# Designing a minibinder for a HEPN domain-containing protein

The target is a HEPN domain-containing protein from the TACK group.

Target sequence: MDTARTTRLIEEAENLLRVALEEFEKGVKEGSDEAIRDSAEKAWRAVAKAADALLLAKGFSEENIETHRQKRLALEELAAKDPEVARQGFKDRFMAREYTLHVRCFYDGEYTLSSLREELEKARQFVEDVKKATA

Starting binder: MDFDDDDDFERFADRLERQLREARGNLDKEDLLYIMEFFFREAEDGGDPDAVFFFARAFRRILAE

Folding the sequences together gives this model.
Amino acid sequence: MDTARTTRLIEEAENLLRVALEEFEKGVKEGSDEAIRDSAEKAWRAVAKAADALLLAKGFSEENIETHRQKRLALEELAAKDPEVARQGFKDRFMAREYTLHVRCFYDGEYTLSSLREELEKARQFVEDVKKATA
Amino acid sequence: MDFDDDDDFERFADRLERQLREARGNLDKEDLLYIMEFFFREAEDGGDPDAVFFFARAFRRILAE
């Protein structure tokens, strides 16, 4: 039961990332700030869904990881007791993606195309690495 | 993230530093700078300049490596 939900969250995260990358490239081609910032928010949602999958797989309750801050604290707690989670840096990578994609790019509108392209790839790698960690 | 005094900030900063060092192989320099900026932004929004000192020290030590 938890396995099925974890699998669905990862699949949703992968789909969001695919759409985000497509929207980014379209936004670059068309010069659309709105499309570019939306791509960052979609990539952030993918990271958050992957984090949910990891945390649920590790026994956290859904009601205790509803906000971004709650997810960060849960990942910190998990890293303190799970050496592979700590080594992978999921807590730190989550925080970096939240800042760059959600705060800086989507809300503040601050980005460069080269920096955002790198951040989208890091979001993709986060989702991939979480998928491997929960397989 | 609630802090009562300087001892709480220092303990949090020490744990932050240890976790960052353990994760270092999966973080590049930009990741570290973004995390540092996020902590500073949250500390500034909370009006707690002491937190800034402890966070800055932890990041300086890691970035010097």

All structures and binding outcomes here are computational predictions, not measurements.

## Helices 1 and 2 of the binder

What does F39L+E42V do to the starting binder, our first template? Binder F39 rests on target M95, and E42 forms a salt bridge with target R72.

Result: Predicted affinity falls sharply. L39 still meets M95, but V42 has no stable contact, making the lost charge pair a likely cost.

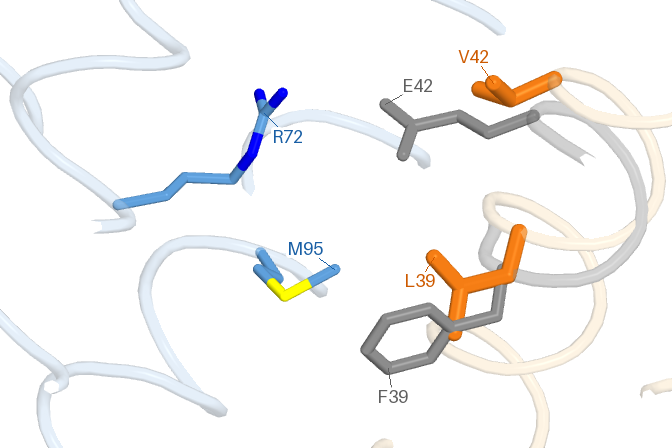
F39L+E42V near target R72 and M95, with old side chains gray, new ones orange and target residues blue. Throughout, dashed lines are the polar contacts of just the one model drawn; the description keeps to bonds found in a majority of the models.

How does M1Y+A23I fare? Binder M1 grazes target R69, while A23 lies lightly against A86, R87, G89 and D92.

Result: The variant underperforms badly in silico and has no reliable binding mode. Isoleucine may crowd the space beside G89, though M1Y could also contribute.

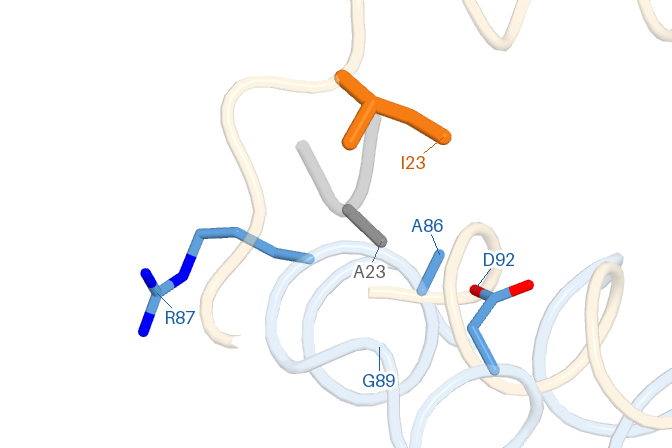
A23I overlaid on the template, near target A86, R87, G89 and D92.

What follows from D2T+L20I+A23G+Y34A? Binder D2 and A23 make only glancing contacts. L20 leans on target D92, and Y34 covers Y99 and T100 while hydrogen-bonding to S115.

Result: The modelled interface deteriorates. T2, I20 and G23 make no lasting contact, A34 only skims the target, and binder Q19 loses its hydrogen bonds. Glycine may loosen helix 1, but the effects cannot be separated.

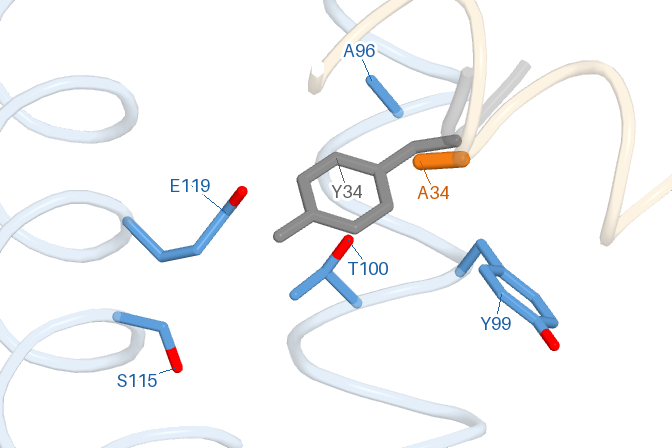
Y34A near target A96, Y99, T100 and S115.

What about E22K+L27I+Y34F+F38S? Binder E22 touches target A86, L27 touches D92, and Y34 meets Y99, T100 and S115. F38 spreads across M95, E98, Y99 and V103.

Result: Predicted affinity drops steeply, and the binder's placement becomes uncertain. Small, polar serine is probably a poor cover for that largely nonpolar patch, although any of these mutations could matter.

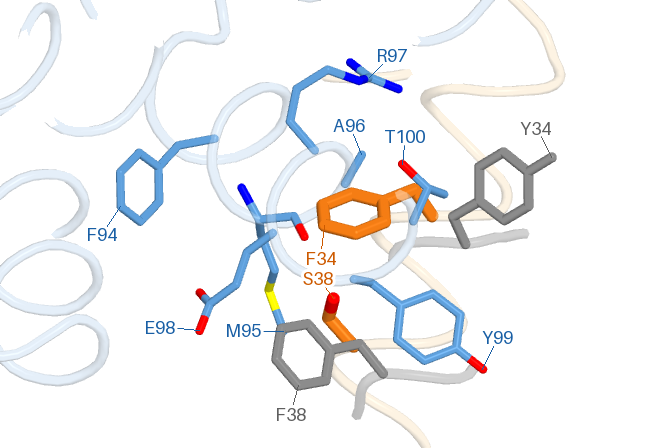
Y34F+F38S overlaid on the template, near target M95, E98, Y99 and T100.

## The binder's loop and the M95–Y99 patch

How does the template respond to Q19S+E22A+N26Y+Y34D? Binder Q19 hydrogen-bonds to target K91 and the E76 backbone, and N26 to the R87 backbone. E22 touches A86, and Y34 covers Y99 and T100.

Result: Predicted affinity is essentially unchanged, so the template stays. Y26 lies against R87, Q88 and R93, perhaps offsetting the fainter contacts of S19 and A22 and the approach of D34 to negatively charged target E119.

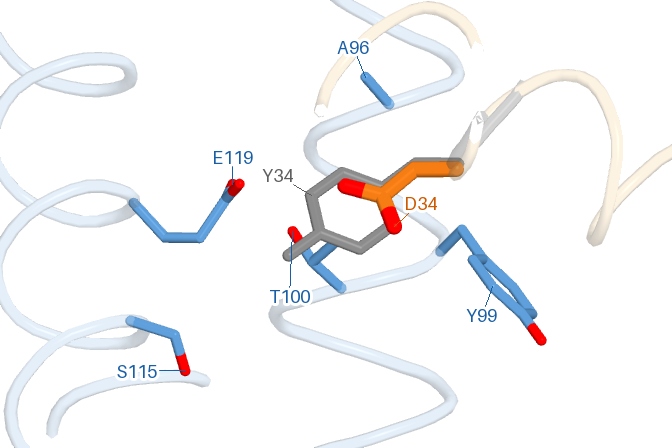
Y34D near target Y99, T100, S115 and E119.

What happens with E22L+N26S+I35M+F39M? Binder E22 and N26 meet target A86, R87 and Q88. I35 sits on D92 and A96, and F39 on M95.

Result: The modelled interface deteriorates severely, leaving no dependable arrangement to inspect. Flexible methionines may hold the central packing less firmly, but this is conjecture.

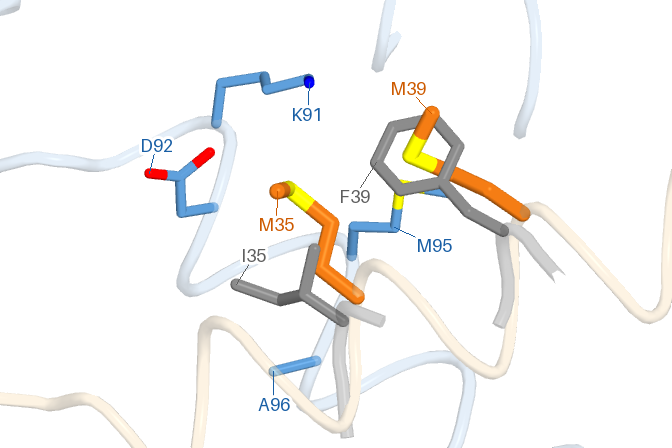
I35M+F39M near target K91, D92, M95 and A96.

What is the effect of A23L+F38W? Binder A23 sits beside target G89, and F38 occupies the patch around M95 and Y99.

Result: Predicted affinity plunges, with no convincing docked position. Both mutations add bulk, so crowding at either site is plausible.

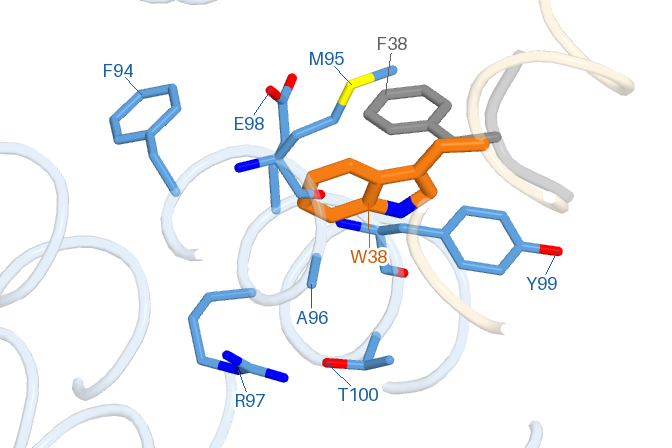
F38W overlaid on the template, near target M95, A96, E98 and Y99.

How does L20H+F38I compare? Binder L20 rests on target D92, while F38 reaches M95, E98, Y99 and V103.

Result: This variant greatly underperforms the template in silico. H20 has no stable contact, binder Q19 and E22 lose theirs, and I38 keeps only M95 and Y99. More polar histidine may unseat helix 1, and isoleucine's early branch may fit poorly.

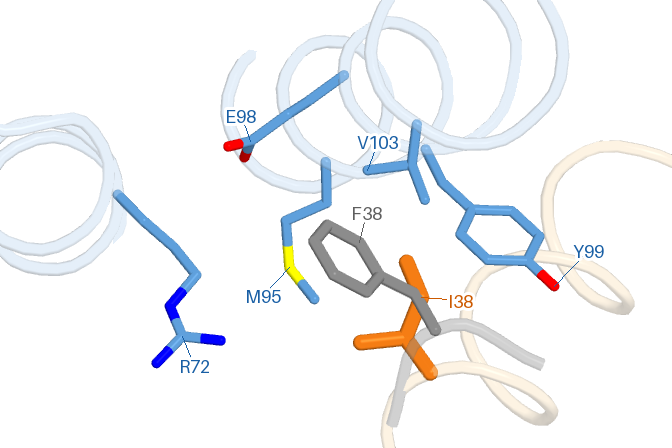
F38I near target M95, E98, Y99 and V103.

## Polar contacts around the patch

What does E37A+E42M change? Binder E37 lies against target Y99 and hydrogen-bonds to it, and E42 pairs with R72.

Result: Predicted affinity falls a long way. A37 still touches Y99 but cannot supply the hydrogen bond, and M42 merely brushes R72. Helix 1 also sheds contacts. This second loss involving E42 suggests that its negative charge matters.

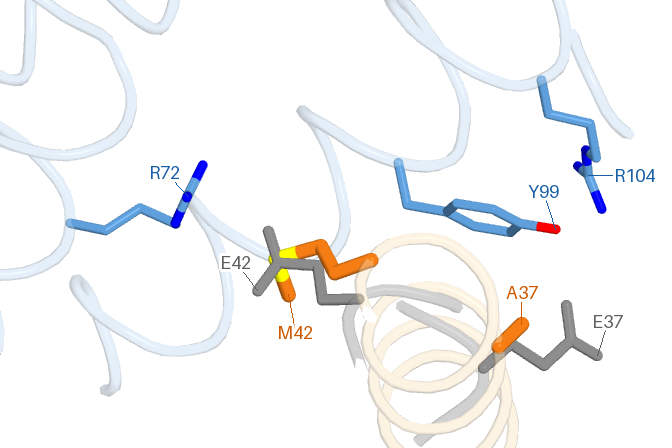
E37A+E42M near target R72, Y99 and R104.

Where does Q19R+L20N+E30L+E37Q lead? Binder Q19 bonds to target E76 and K91, L20 touches D92, E30 sits near the like charge of E118, and E37 bonds to Y99.

Result: The modelled interface deteriorates drastically, and no trustworthy binding mode emerges. Losing the nonpolar L20 or the charge of E37 could be responsible, but neither is tested alone.

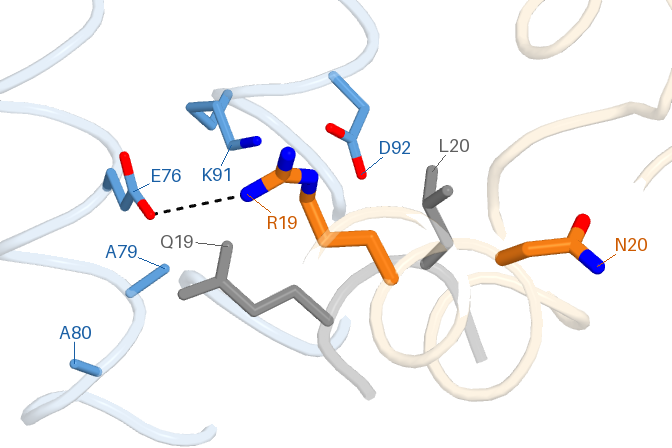
Q19R+L20N near target E76, K91 and D92.

What comes of Q19H+E37L? Both original binder residues make hydrogen bonds, Q19 to target E76 and K91, and E37 to Y99.

Result: In silico, the variant underperforms by a wide margin and cannot be placed with confidence. Leucine's side chain cannot hydrogen-bond to Y99, which may explain part of the loss.

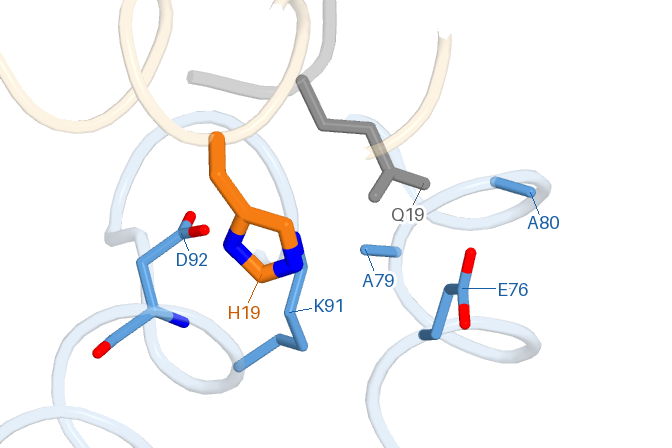
Q19H overlaid on the template, near target E76, K91 and D92.

And E37K+F38M? Binder E37 and F38 share target Y99, with F38 also covering M95, E98 and V103.

Result: Predicted affinity again falls sharply, with the binder's position unresolved. Lysine would bring positive charge near target R104. Every replacement of E37 so far accompanies a large loss, though always alongside other mutations.

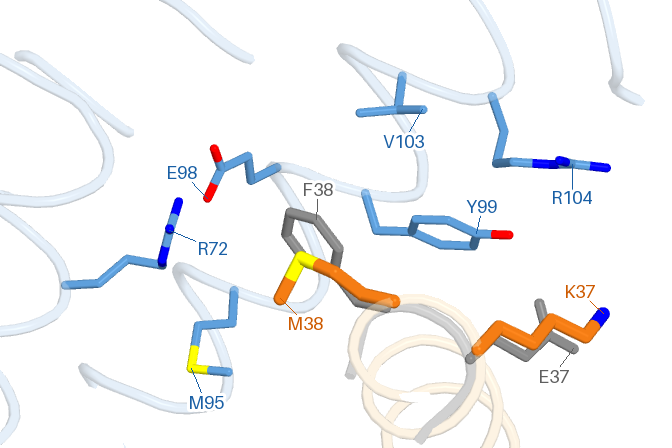
E37K+F38M near target M95, Y99, V103 and R104.

How does N26R+Y34A perform? Binder N26 touches target Q88 and bonds to the R87 backbone, while Y34 meets Y99, T100 and S115.

Result: Predicted affinity rises, and this variant becomes the template. R26 lies along R93, despite their like charges, and forms a salt bridge with target D129. A34 makes little contact, so the new bridge is the likelier benefit. Helix 1 also changes partners: binder R15 trades E76 for D92, and Q19 bonds to the A86 backbone.

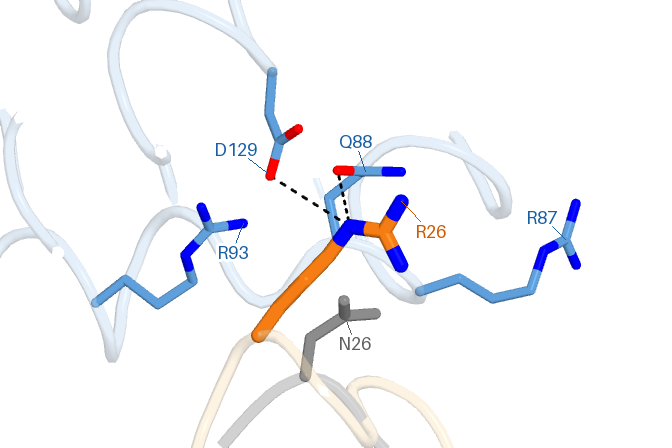
N26R near target R87, Q88, R93 and D129.

What does E30T+R41Y do to this template? Binder E30 grazes target K122, and R41 pairs with D108 while lying near positively charged R104.

Result: The modelled interface deteriorates greatly. T30 still grazes K122, and Y41 settles against Y99 and V103. That packing apparently cannot replace the salt bridge to D108.

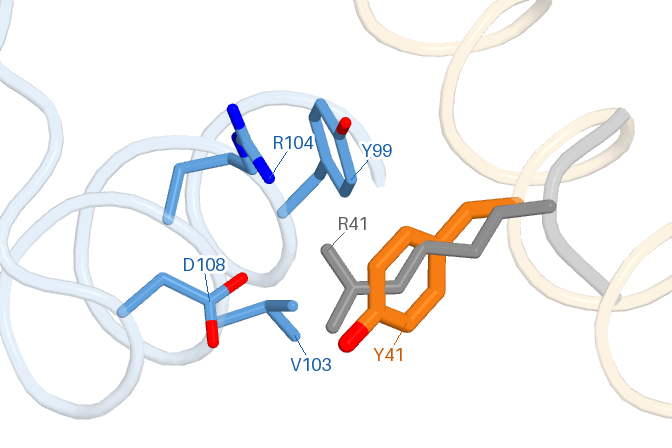
R41Y near target Y99, V103, R104 and D108.

What happens with Q19R+E44R? Binder Q19 now hydrogen-bonds to the backbone of target A86, while E44 has no stable target contact.

Result: The variant outperforms the template in silico and replaces it. R19 takes over the D92 salt bridge from binder R15, near target K91, and R44 stays off the interface. R19 may be better placed for that bridge, though the swap alone does not explain the gain. Q19R's earlier loss may therefore reflect its companion mutations or the different template.

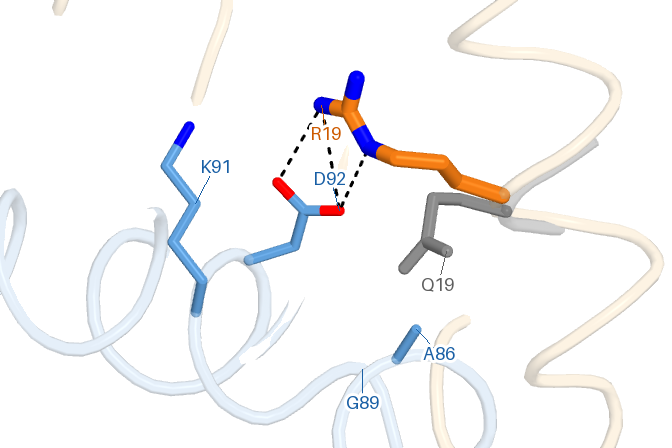
Q19R near target A86, G89, K91 and D92.

## Side chains at and behind the interface

How does E22I+E30D+F38L+F39L fare? Binder E22 and E30 lightly touch target R87 and K122, respectively. F38 spans R72, M95, E98, Y99 and V103, and F39 rests on M95.

Result: The modelled interface improves, giving a new template. I22 packs against R87, L38 against M95 and Y99, and L39 against M95, while D30 sits near like-charged E118. Leucines suit helices and may fit this patch more comfortably, but no mutation earns the credit alone. F39L's presence here further implicates E42V in the first variant's loss.

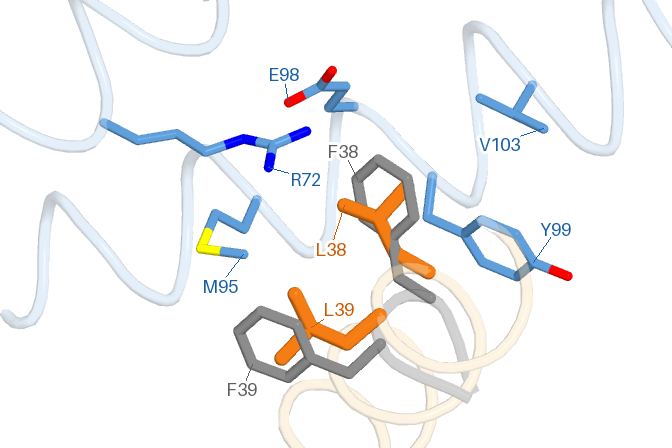
F38L+F39L near target R72, M95, Y99 and V103.

What is the effect of F9A+I62V? Neither binder F9, in helix 1, nor I62, in helix 3, has a stable target contact.

Result: Predicted affinity falls steeply, and the template stays. The new residues also remain off the target, so contacts do not explain the loss. Smaller side chains may weaken the binder's own packing.

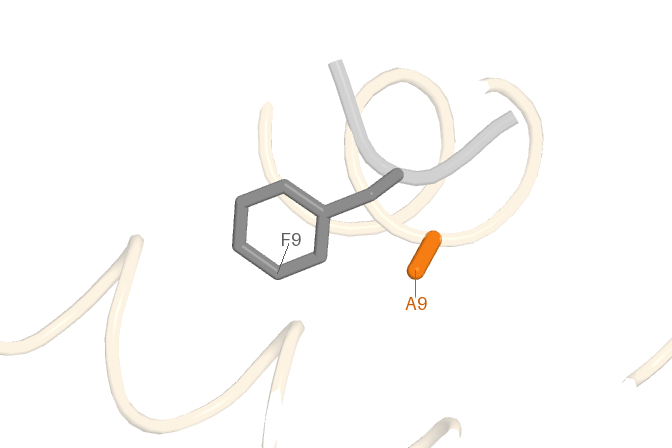
F9A, with no target residue close enough to be drawn.

## What the target asks of a binder

The best design carries Q19R+E22I+N26R+E30D+Y34A+F38L+F39L+E44R. It far outperforms the starting binder in silico, and its interface is predicted with confidence.

Final binder: MDFDDDDDFERFADRLERRLRIARGRLDKDDLLAIMELLFREARDGGDPDAVFFFARAFRRILAE

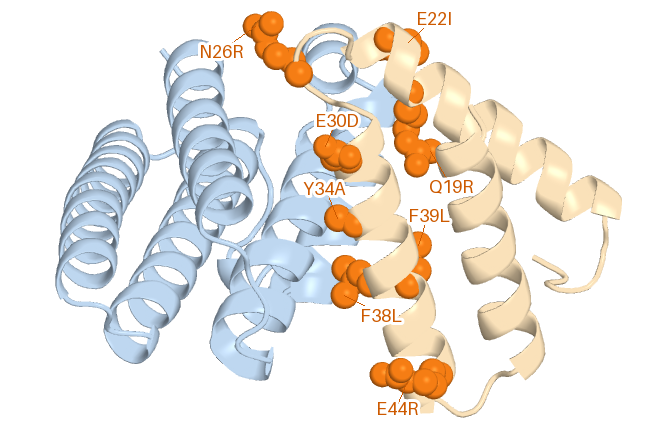
The final complex, with the target pale blue, the binder pale orange and mutated side chains as orange spheres.

The predictions favor a nonpolar center, with binder I35, L38 and L39 covering target M95, A96 and Y99. L27 and I22 extend the packing to D92 and R87, and alanine suffices at position 34.

Around that center, they favor complementary charges. Binder arginines at 19, 26 and 41 pair with target D92, D129 and D108. Among the binder's acidic residues, D28 pairs with K122, D31 with R97 and K122, and E42 with R72, while E37 engages Y99 and R104.

Because the mutations come in groups, the cautions are inferences. The predictions favor keeping L20 and A23, and disfavor removing the charges at 37, 41 or 42. At position 38, only leucine among the replacements appears in an improved variant. Shrinking F9 and I62 together is also disfavored, even though neither holds the target directly.